# Tuning a nanobody against a heavy-metal-associated domain

Our target was a heavy-metal-associated domain-containing protein from Thermotogota.

Target sequence: MADQSEVKVPDMSCNHCVKRISNALKEGGIETFHIDLEKKEVRVNTTQLREVLHILEKIDYPGSVSK

Starting nanobody, numbered sequentially rather than by an antibody scheme: QVQLVESGGGLVQAGGSLRLSCAVSGRISLTYATGWFRQAPGKEREFVATIRDLTGRTLYADSVKGRFTISRDTAKNMVFLQMNSLKIEDTALYYCAVSEQASRKWKVSEKDYAYWGQGTQVTVSS

Predicted starting complex, target first:
Amino acid sequence: MADQSEVKVPDMSCNHCVKRISNALKEGGIETFHIDLEKKEVRVNTTQLREVLHILEKIDYPGSVSK
Amino acid sequence: QVQLVESGGGLVQAGGSLRLSCAVSGRISLTYATGWFRQAPGKEREFVATIRDLTGRTLYADSVKGRFTISRDTAKNMVFLQMNSLKIEDTALYYCAVSEQASRKWKVSEKDYAYWGQGTQVTVSS
Repeated sequence: MADQSEVKVPDMSCNHCVKRISNALKEGGIETFHIDLEKKEVRVNTTQLREVLHILEKIDYPGSVSK
Repeated sequence: QVQLVESGGGLVQAGGSLRLSCAVSGRISLTYATGWFRQAPGKEREFVATIRDLTGRTLYADSVKGRFTISRDTAKNMVFLQMNSLKIEDTALYYCAVSEQASRKWKVSEKDYAYWGQGTQVTVSS
């Protein structure tokens, strides 16, 4: 199974936020991800983690790696 | 976890310069921001500067803006504080600290930082 990482995104608070994040990840070439609004997390392939973090910072939804 | 070791403190004359280093080790993937704080004798520890580890964006306390520069060497996992035009009131024990939590809000409070070094003394004389 591909290794996945969980990214906390504390400022993701609504469905509009989810749409913005989803669109930005797709535009950045991130093909596989899951967004959980309730947990305020994004799950991505670990090989793409740094690019995901850059994308999130650029759109002002900064993220950090979960433990 | 994350371990922090400061170095570079010392005695310097007013108007002089000093460069502090912060070596960051351990689970570096947990870091979001690295900051500098300082504590003069008998005073509360105060915010000096912070850098966002990934983007290099920075924020400074008003009292040091234009004189101090925070920077990061990603390859060495080092954070630096270049202190120019030092004043007597800059005398303090300087700490580096790491925050693991992302946030739009800048990390300017002690409570925003989970891991702390032991400090390095800076003494500015007239």

Every structure and binding outcome here came from a model, and none was measured.

## 1. R104L

When R104L was made, predicted recognition of the target deteriorated sharply. In the starting design, our reference, this CDR3 arginine formed a salt bridge with target D60, hydrogen-bonded to the D60 backbone and to D11, and lay against Y61 and P62. Leucine is shorter and uncharged, which probably explains why the mutant could not be placed reliably.

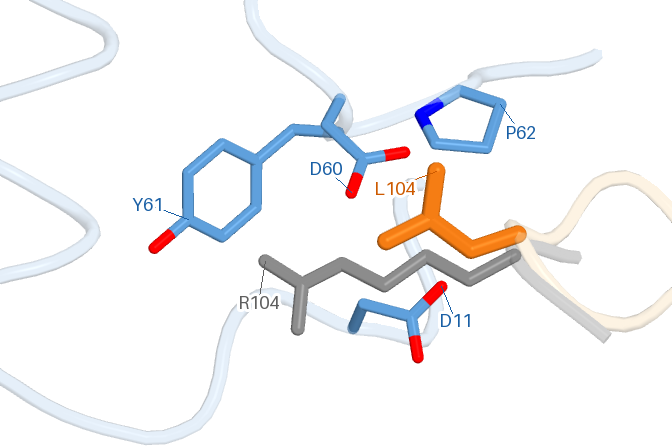
R104L laid onto the earlier pose, with the old side chain gray, the new one orange, and target D11, D60, Y61 and P62 blue. Here and below, any dashes link polar atoms that lie close in one sampled model; the text goes by what most predictions agree on, which may be fewer bonds.

## 2. Y32D/L54I

The Y32D/L54I change seemed to hurt predicted binding. Y32, in CDR1, had hydrogen-bonded to target E57 and rested on P62, while L54, in CDR2, had leaned on target L53 and H54. The mutant's pose was uncertain. Aspartate may have repelled E57, but we could not separate the two substitutions.

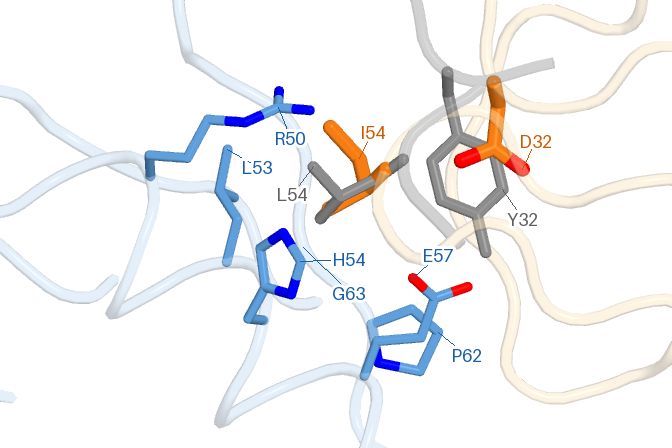
Y32D/L54I with target R50, L53, H54, E57, P62 and G63.

## 3. T55S

Following T55S, the complex showed improved binding in the model, and this mutant became the reference. The CDR2 threonine had simply rested against target E57. Serine kept that contact and added a hydrogen bond, perhaps because its hydroxyl turned more freely without a neighbouring methyl. Binder Y32 also settled against E57, while binder R52 lost its salt bridge there.

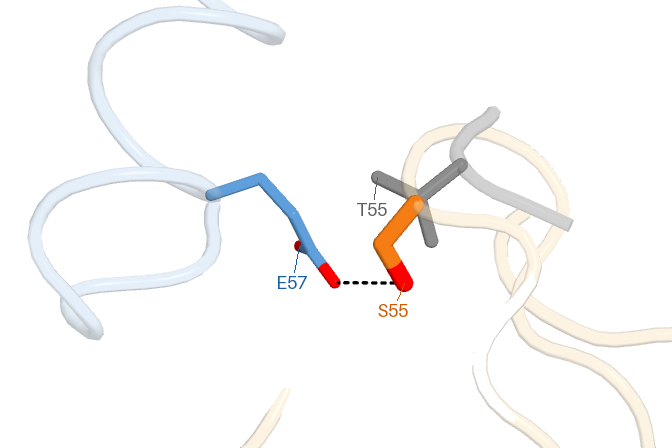
T55S beside target E57.

## 4. D53M

With D53M, the binder likely ranked below the reference in predicted affinity. Neither residue at this CDR2 position held a steady contact with the target, yet binder Y32 lost its hydrogen bond and packing with target E57. That suggested an indirect effect, possibly through the shape of the loops.

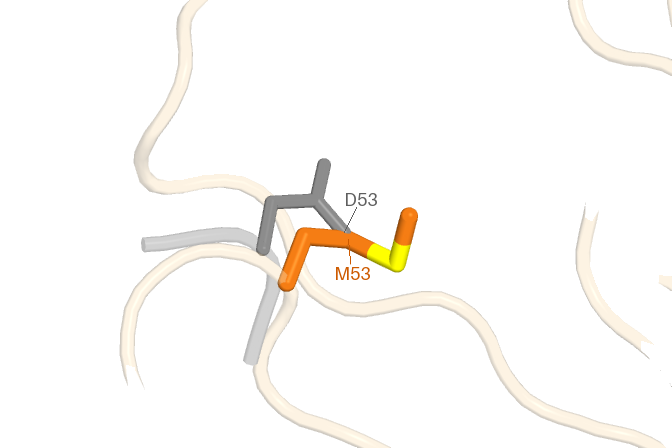
D53M, with no target residue near enough to draw.

## 5. Y32S

With Y32S, the modelled binder appeared to hold the target less tightly. Tyrosine had reached from CDR1 to target E57 and P62, whereas serine made no lasting contact. A hydroxyl was apparently of little use without the ring that carried it across the gap and supplied a packing surface.

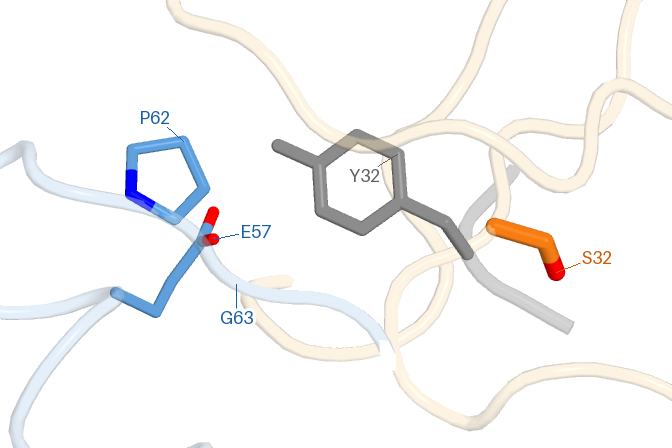
Y32S with target E57, P62 and G63.

## 6. Y32D/S55G

Once Y32D/S55G was made, computed recognition deteriorated severely. Both original residues had hydrogen-bonded to target E57, and the mutant had no dependable pose. Bringing an acid toward that glutamate while removing the serine side chain plausibly undid the whole patch, though the share of each substitution was unknown.

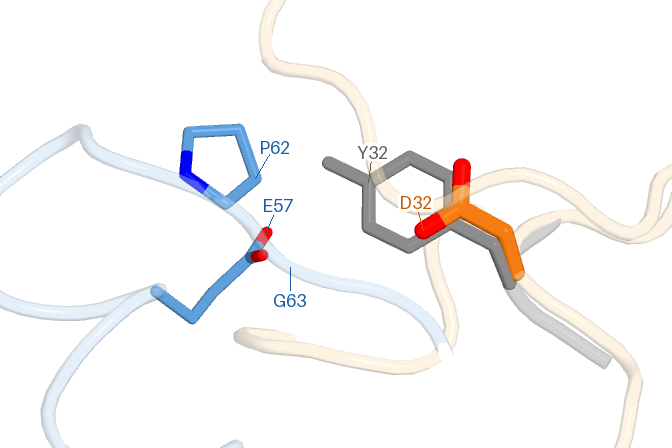
Y32D overlaid on the earlier pose, with target E57, P62 and G63.

## 7. D53Y/S55T

The D53Y/S55T change in CDR2 seemed to harm modelled binding. Binder position 53 still had no steady partner, and threonine touched target E57 without serine's hydrogen bond. Binder R52 and R57 gained salt bridges to E57, but packing was lost between binder Y32 and target E57, and between binder L54 and target H54. New salt bridges, then, did not guarantee a better design.

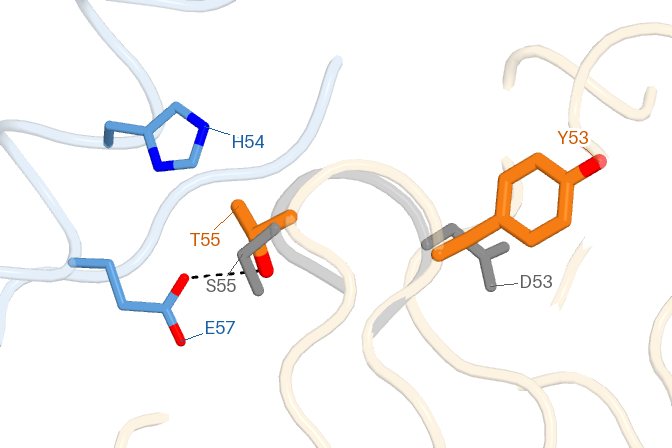
D53Y/S55T near target H54 and E57, with the old binder laid onto the new pose.

## 8. R52P/R104Y

With R52P/R104Y, the binder was predicted to rank far below the reference, and no trustworthy pose emerged. R52, in CDR2, had only grazed target E57, while R104 had been closely engaged around target D60. Tyrosine could not replace that charge, and proline may also have distorted CDR2.

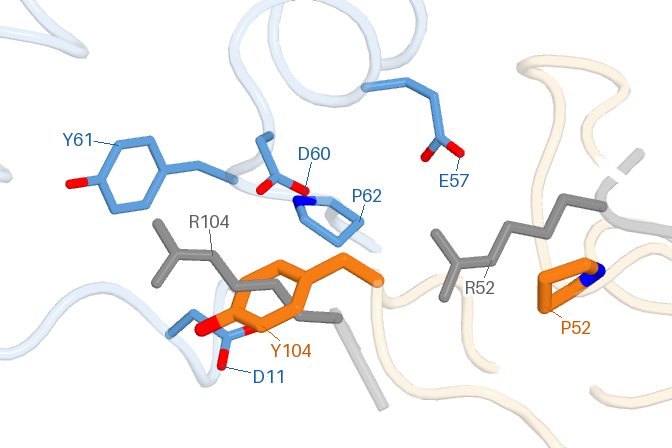
R52P/R104Y overlaid on the earlier pose, with target D11, E57, D60, Y61 and P62.

## 9. D53M/E100L

With D53M/E100L, the binder appeared to bind more tightly in the model, and we carried both substitutions into the new reference. Binder position 53 remained without steady contact. In CDR3, E100 had made a backbone hydrogen bond to target S64, which L100 merely brushed, so the contacts did not explain the gain. Since D53M alone had hurt this same reference, E100L was the likely source, by itself or in concert with methionine. Shedding negative charge near an acidic surface may have contributed.

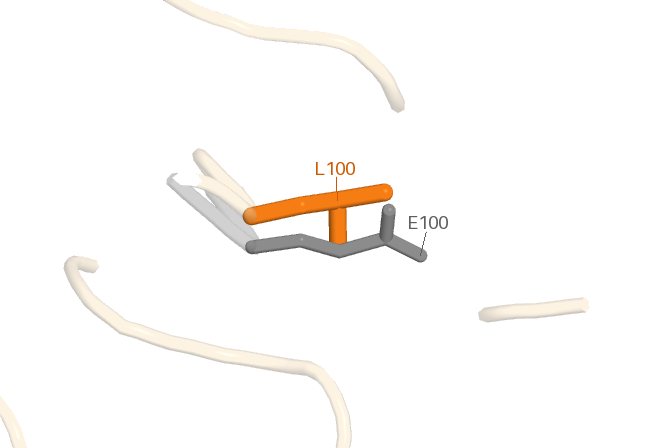
E100L, with no target residue close enough to show.

## 10. S55T

When S55T was introduced, predicted recognition deteriorated. Serine and threonine both sat against target E57, so the contacts offered no clear reason. Still, the direction agreed with mutant 3, hinting that the extra methyl fitted poorly in this part of CDR2.

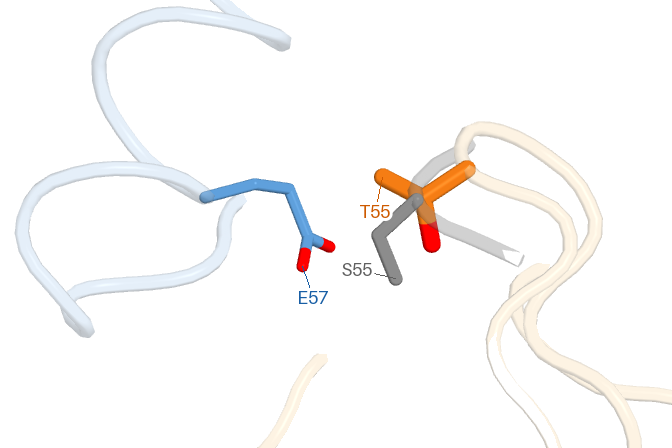
S55T beside target E57.

## 11. R104E

The R104E change seemed to hurt computed binding badly. In the reference, the arginine paired with target D60, contacted D11 and hydrogen-bonded to Y61. Glutamate reversed the charge beside those aspartates, and repulsion was the likely reason that no convincing pose was found.

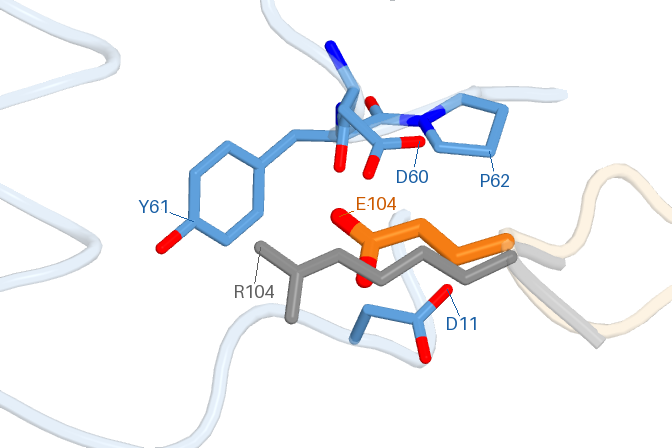
R104E overlaid on the earlier pose, with target D11, D60, Y61 and P62.

## 12. S55Q

Following S55Q, the complex showed greatly impaired binding in the prediction. Serine had nestled against target E57, but the mutant's placement was unreliable. Glutamine can also donate hydrogen bonds, so its length was a more plausible problem than its polarity.

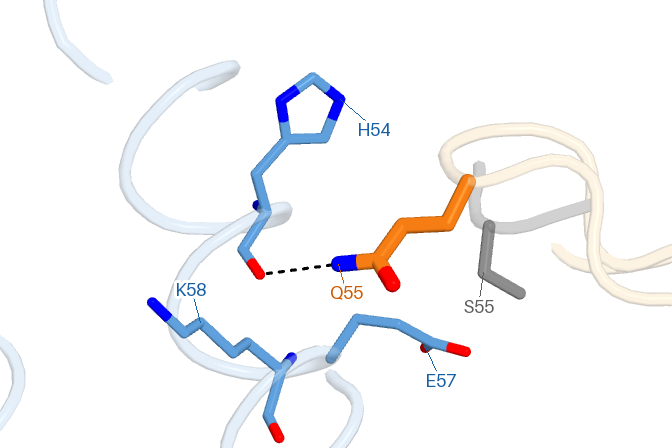
S55Q with target H54, E57 and K58.

## 13. S103V

With S103V, the binder likely fell below the reference in computed affinity. This CDR3 serine had lightly touched target P10, D11 and P62, and valine skimmed only D11 and P62. Such faint contacts explained little, although a branched side chain might have strained the loop between binder A102 and R104.

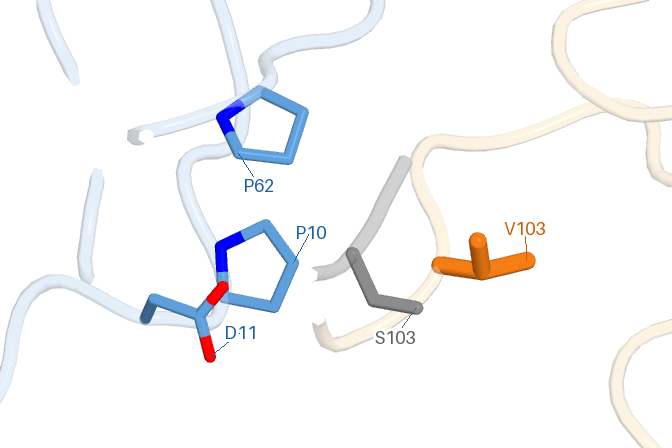
S103V with target P10, D11 and P62.

## 14. S55R

With S55R, the modelled binder appeared to bind far less tightly. You might expect arginine to suit target E57, serine's packing partner, yet the mutant found no settled pose. The opposite charge apparently could not make up for a long side chain at such close range.

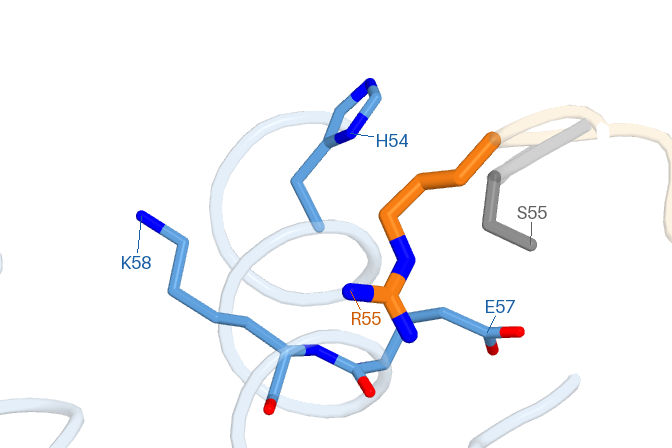
S55R overlaid on the earlier pose, with target H54, E57 and K58.

## 15. R104Q

Once R104Q was made, predicted recognition deteriorated, though less than with leucine or glutamate. Glutamine kept the backbone-mediated hydrogen bonds to target D11 and D60 and still lay against both, but lost the salt bridge and the contact with Y61. A neutral, polar side chain seemed able to do only part of arginine's job.

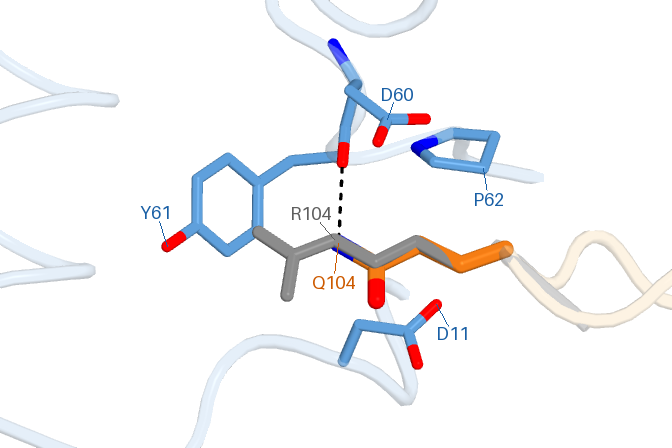
R104Q with target D11, D60, Y61 and P62.

## 16. S55F

The S55F change seemed to weaken predicted binding. Phenylalanine spread across target H54, E57 and K58, where serine had met only E57. That packing along the helix may explain why it fared less badly than glutamine or arginine, but the broader contact still did not match serine.

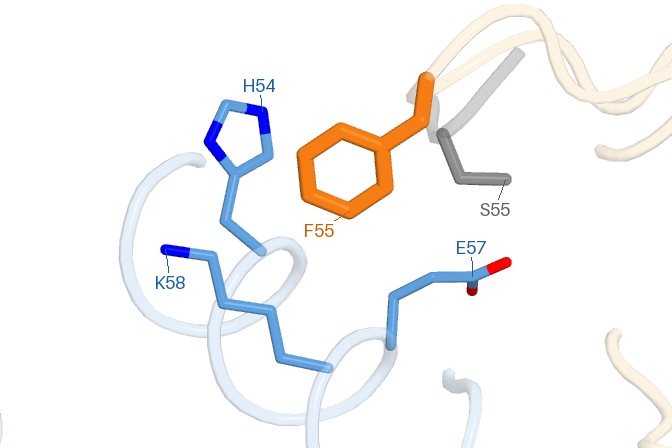
S55F with target H54, E57 and K58.

## 17. A102W

Following A102W, the modelled complex showed severely impaired binding. This CDR3 alanine had fitted closely against target P62, G63 and S64, with a backbone hydrogen bond to S64. The mutant could not be positioned with confidence, probably because tryptophan's bulk held the two backbones apart.

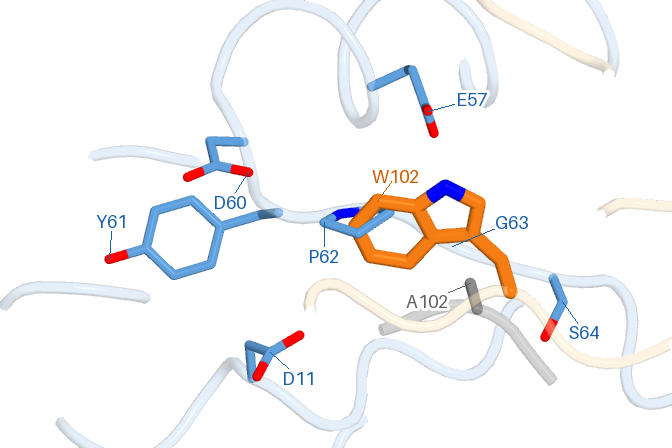
A102W overlaid on the earlier pose, with target residues including P62, G63 and S64.

## 18. S99L

With S99L, the binder likely ranked above the reference in predicted affinity, and it became the new reference. Neither residue made steady contact with the target, so the interface gave no direct explanation. Leucine may have helped support CDR3 from its base.

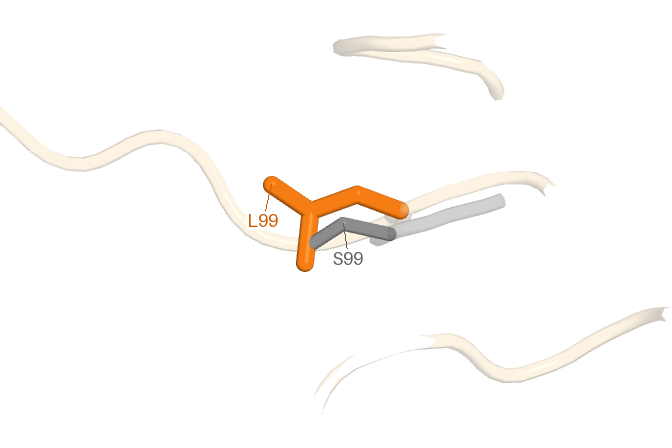
S99L, with no target residue within drawing range.

## 19. S55T

With S55T, the binder again appeared to bind less tightly in the model, and serine stayed. Both residues rested on target E57, as before. The contacts did not distinguish them, but the preference for serine had persisted through the changes in CDR3.

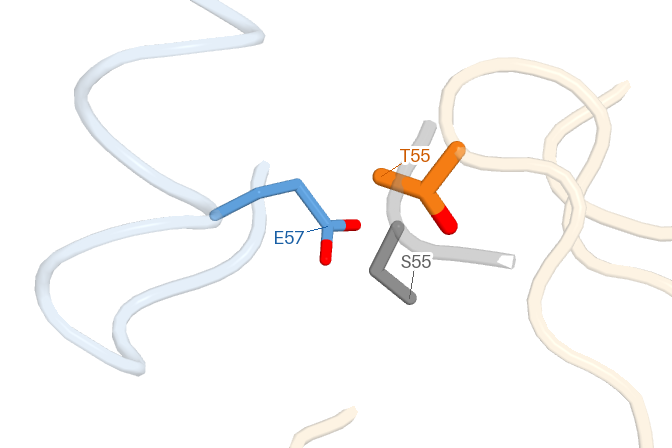
S55T next to target E57.

## The best design and what the predictions favored

The best design was mutant 18, carrying D53M/T55S/S99L/E100L: QVQLVESGGGLVQAGGSLRLSCAVSGRISLTYATGWFRQAPGKEREFVATIRMLSGRTLYADSVKGRFTISRDTAKNMVFLQMNSLKIEDTALYYCAVLLQASRKWKVSEKDYAYWGQGTQVTVSS

It was predicted to bind far better than the start, with a confidently modelled interface. In that model, binder L100 made the backbone hydrogen bond to target S64. From CDR1, binder L30 touched target V65, and binder R27 hydrogen-bonded to the backbone of target K67.

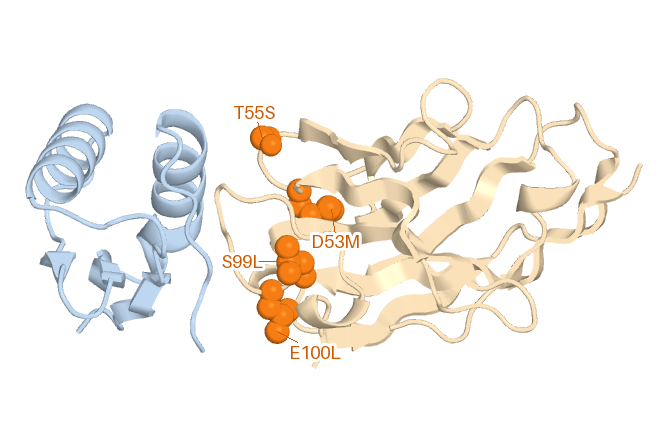
The whole final complex, with the target pale blue, the binder pale orange and the side chains that differ from the start as orange spheres.

So what did this target want? Along its loops, the predictions favored a long, positive arginine at binder position 104, facing target D11 and D60, and a small alanine at binder position 102, lying close against target P62 to S64. At the helix, they favored tyrosine at binder position 32 and a small, unbranched serine at 55, both meeting target E57. Binder L54 added hydrophobic packing there, though it was never varied alone. At the base of CDR3, they favored leucines at 99 and 100, the latter tested only together with M53.

The things to avoid, by these predictions, were removing or reversing the charge at binder position 104, losing the ring at 32, putting valine at 103, and adding bulk at 55 or 102, even when the larger residue offered more contact or a complementary charge.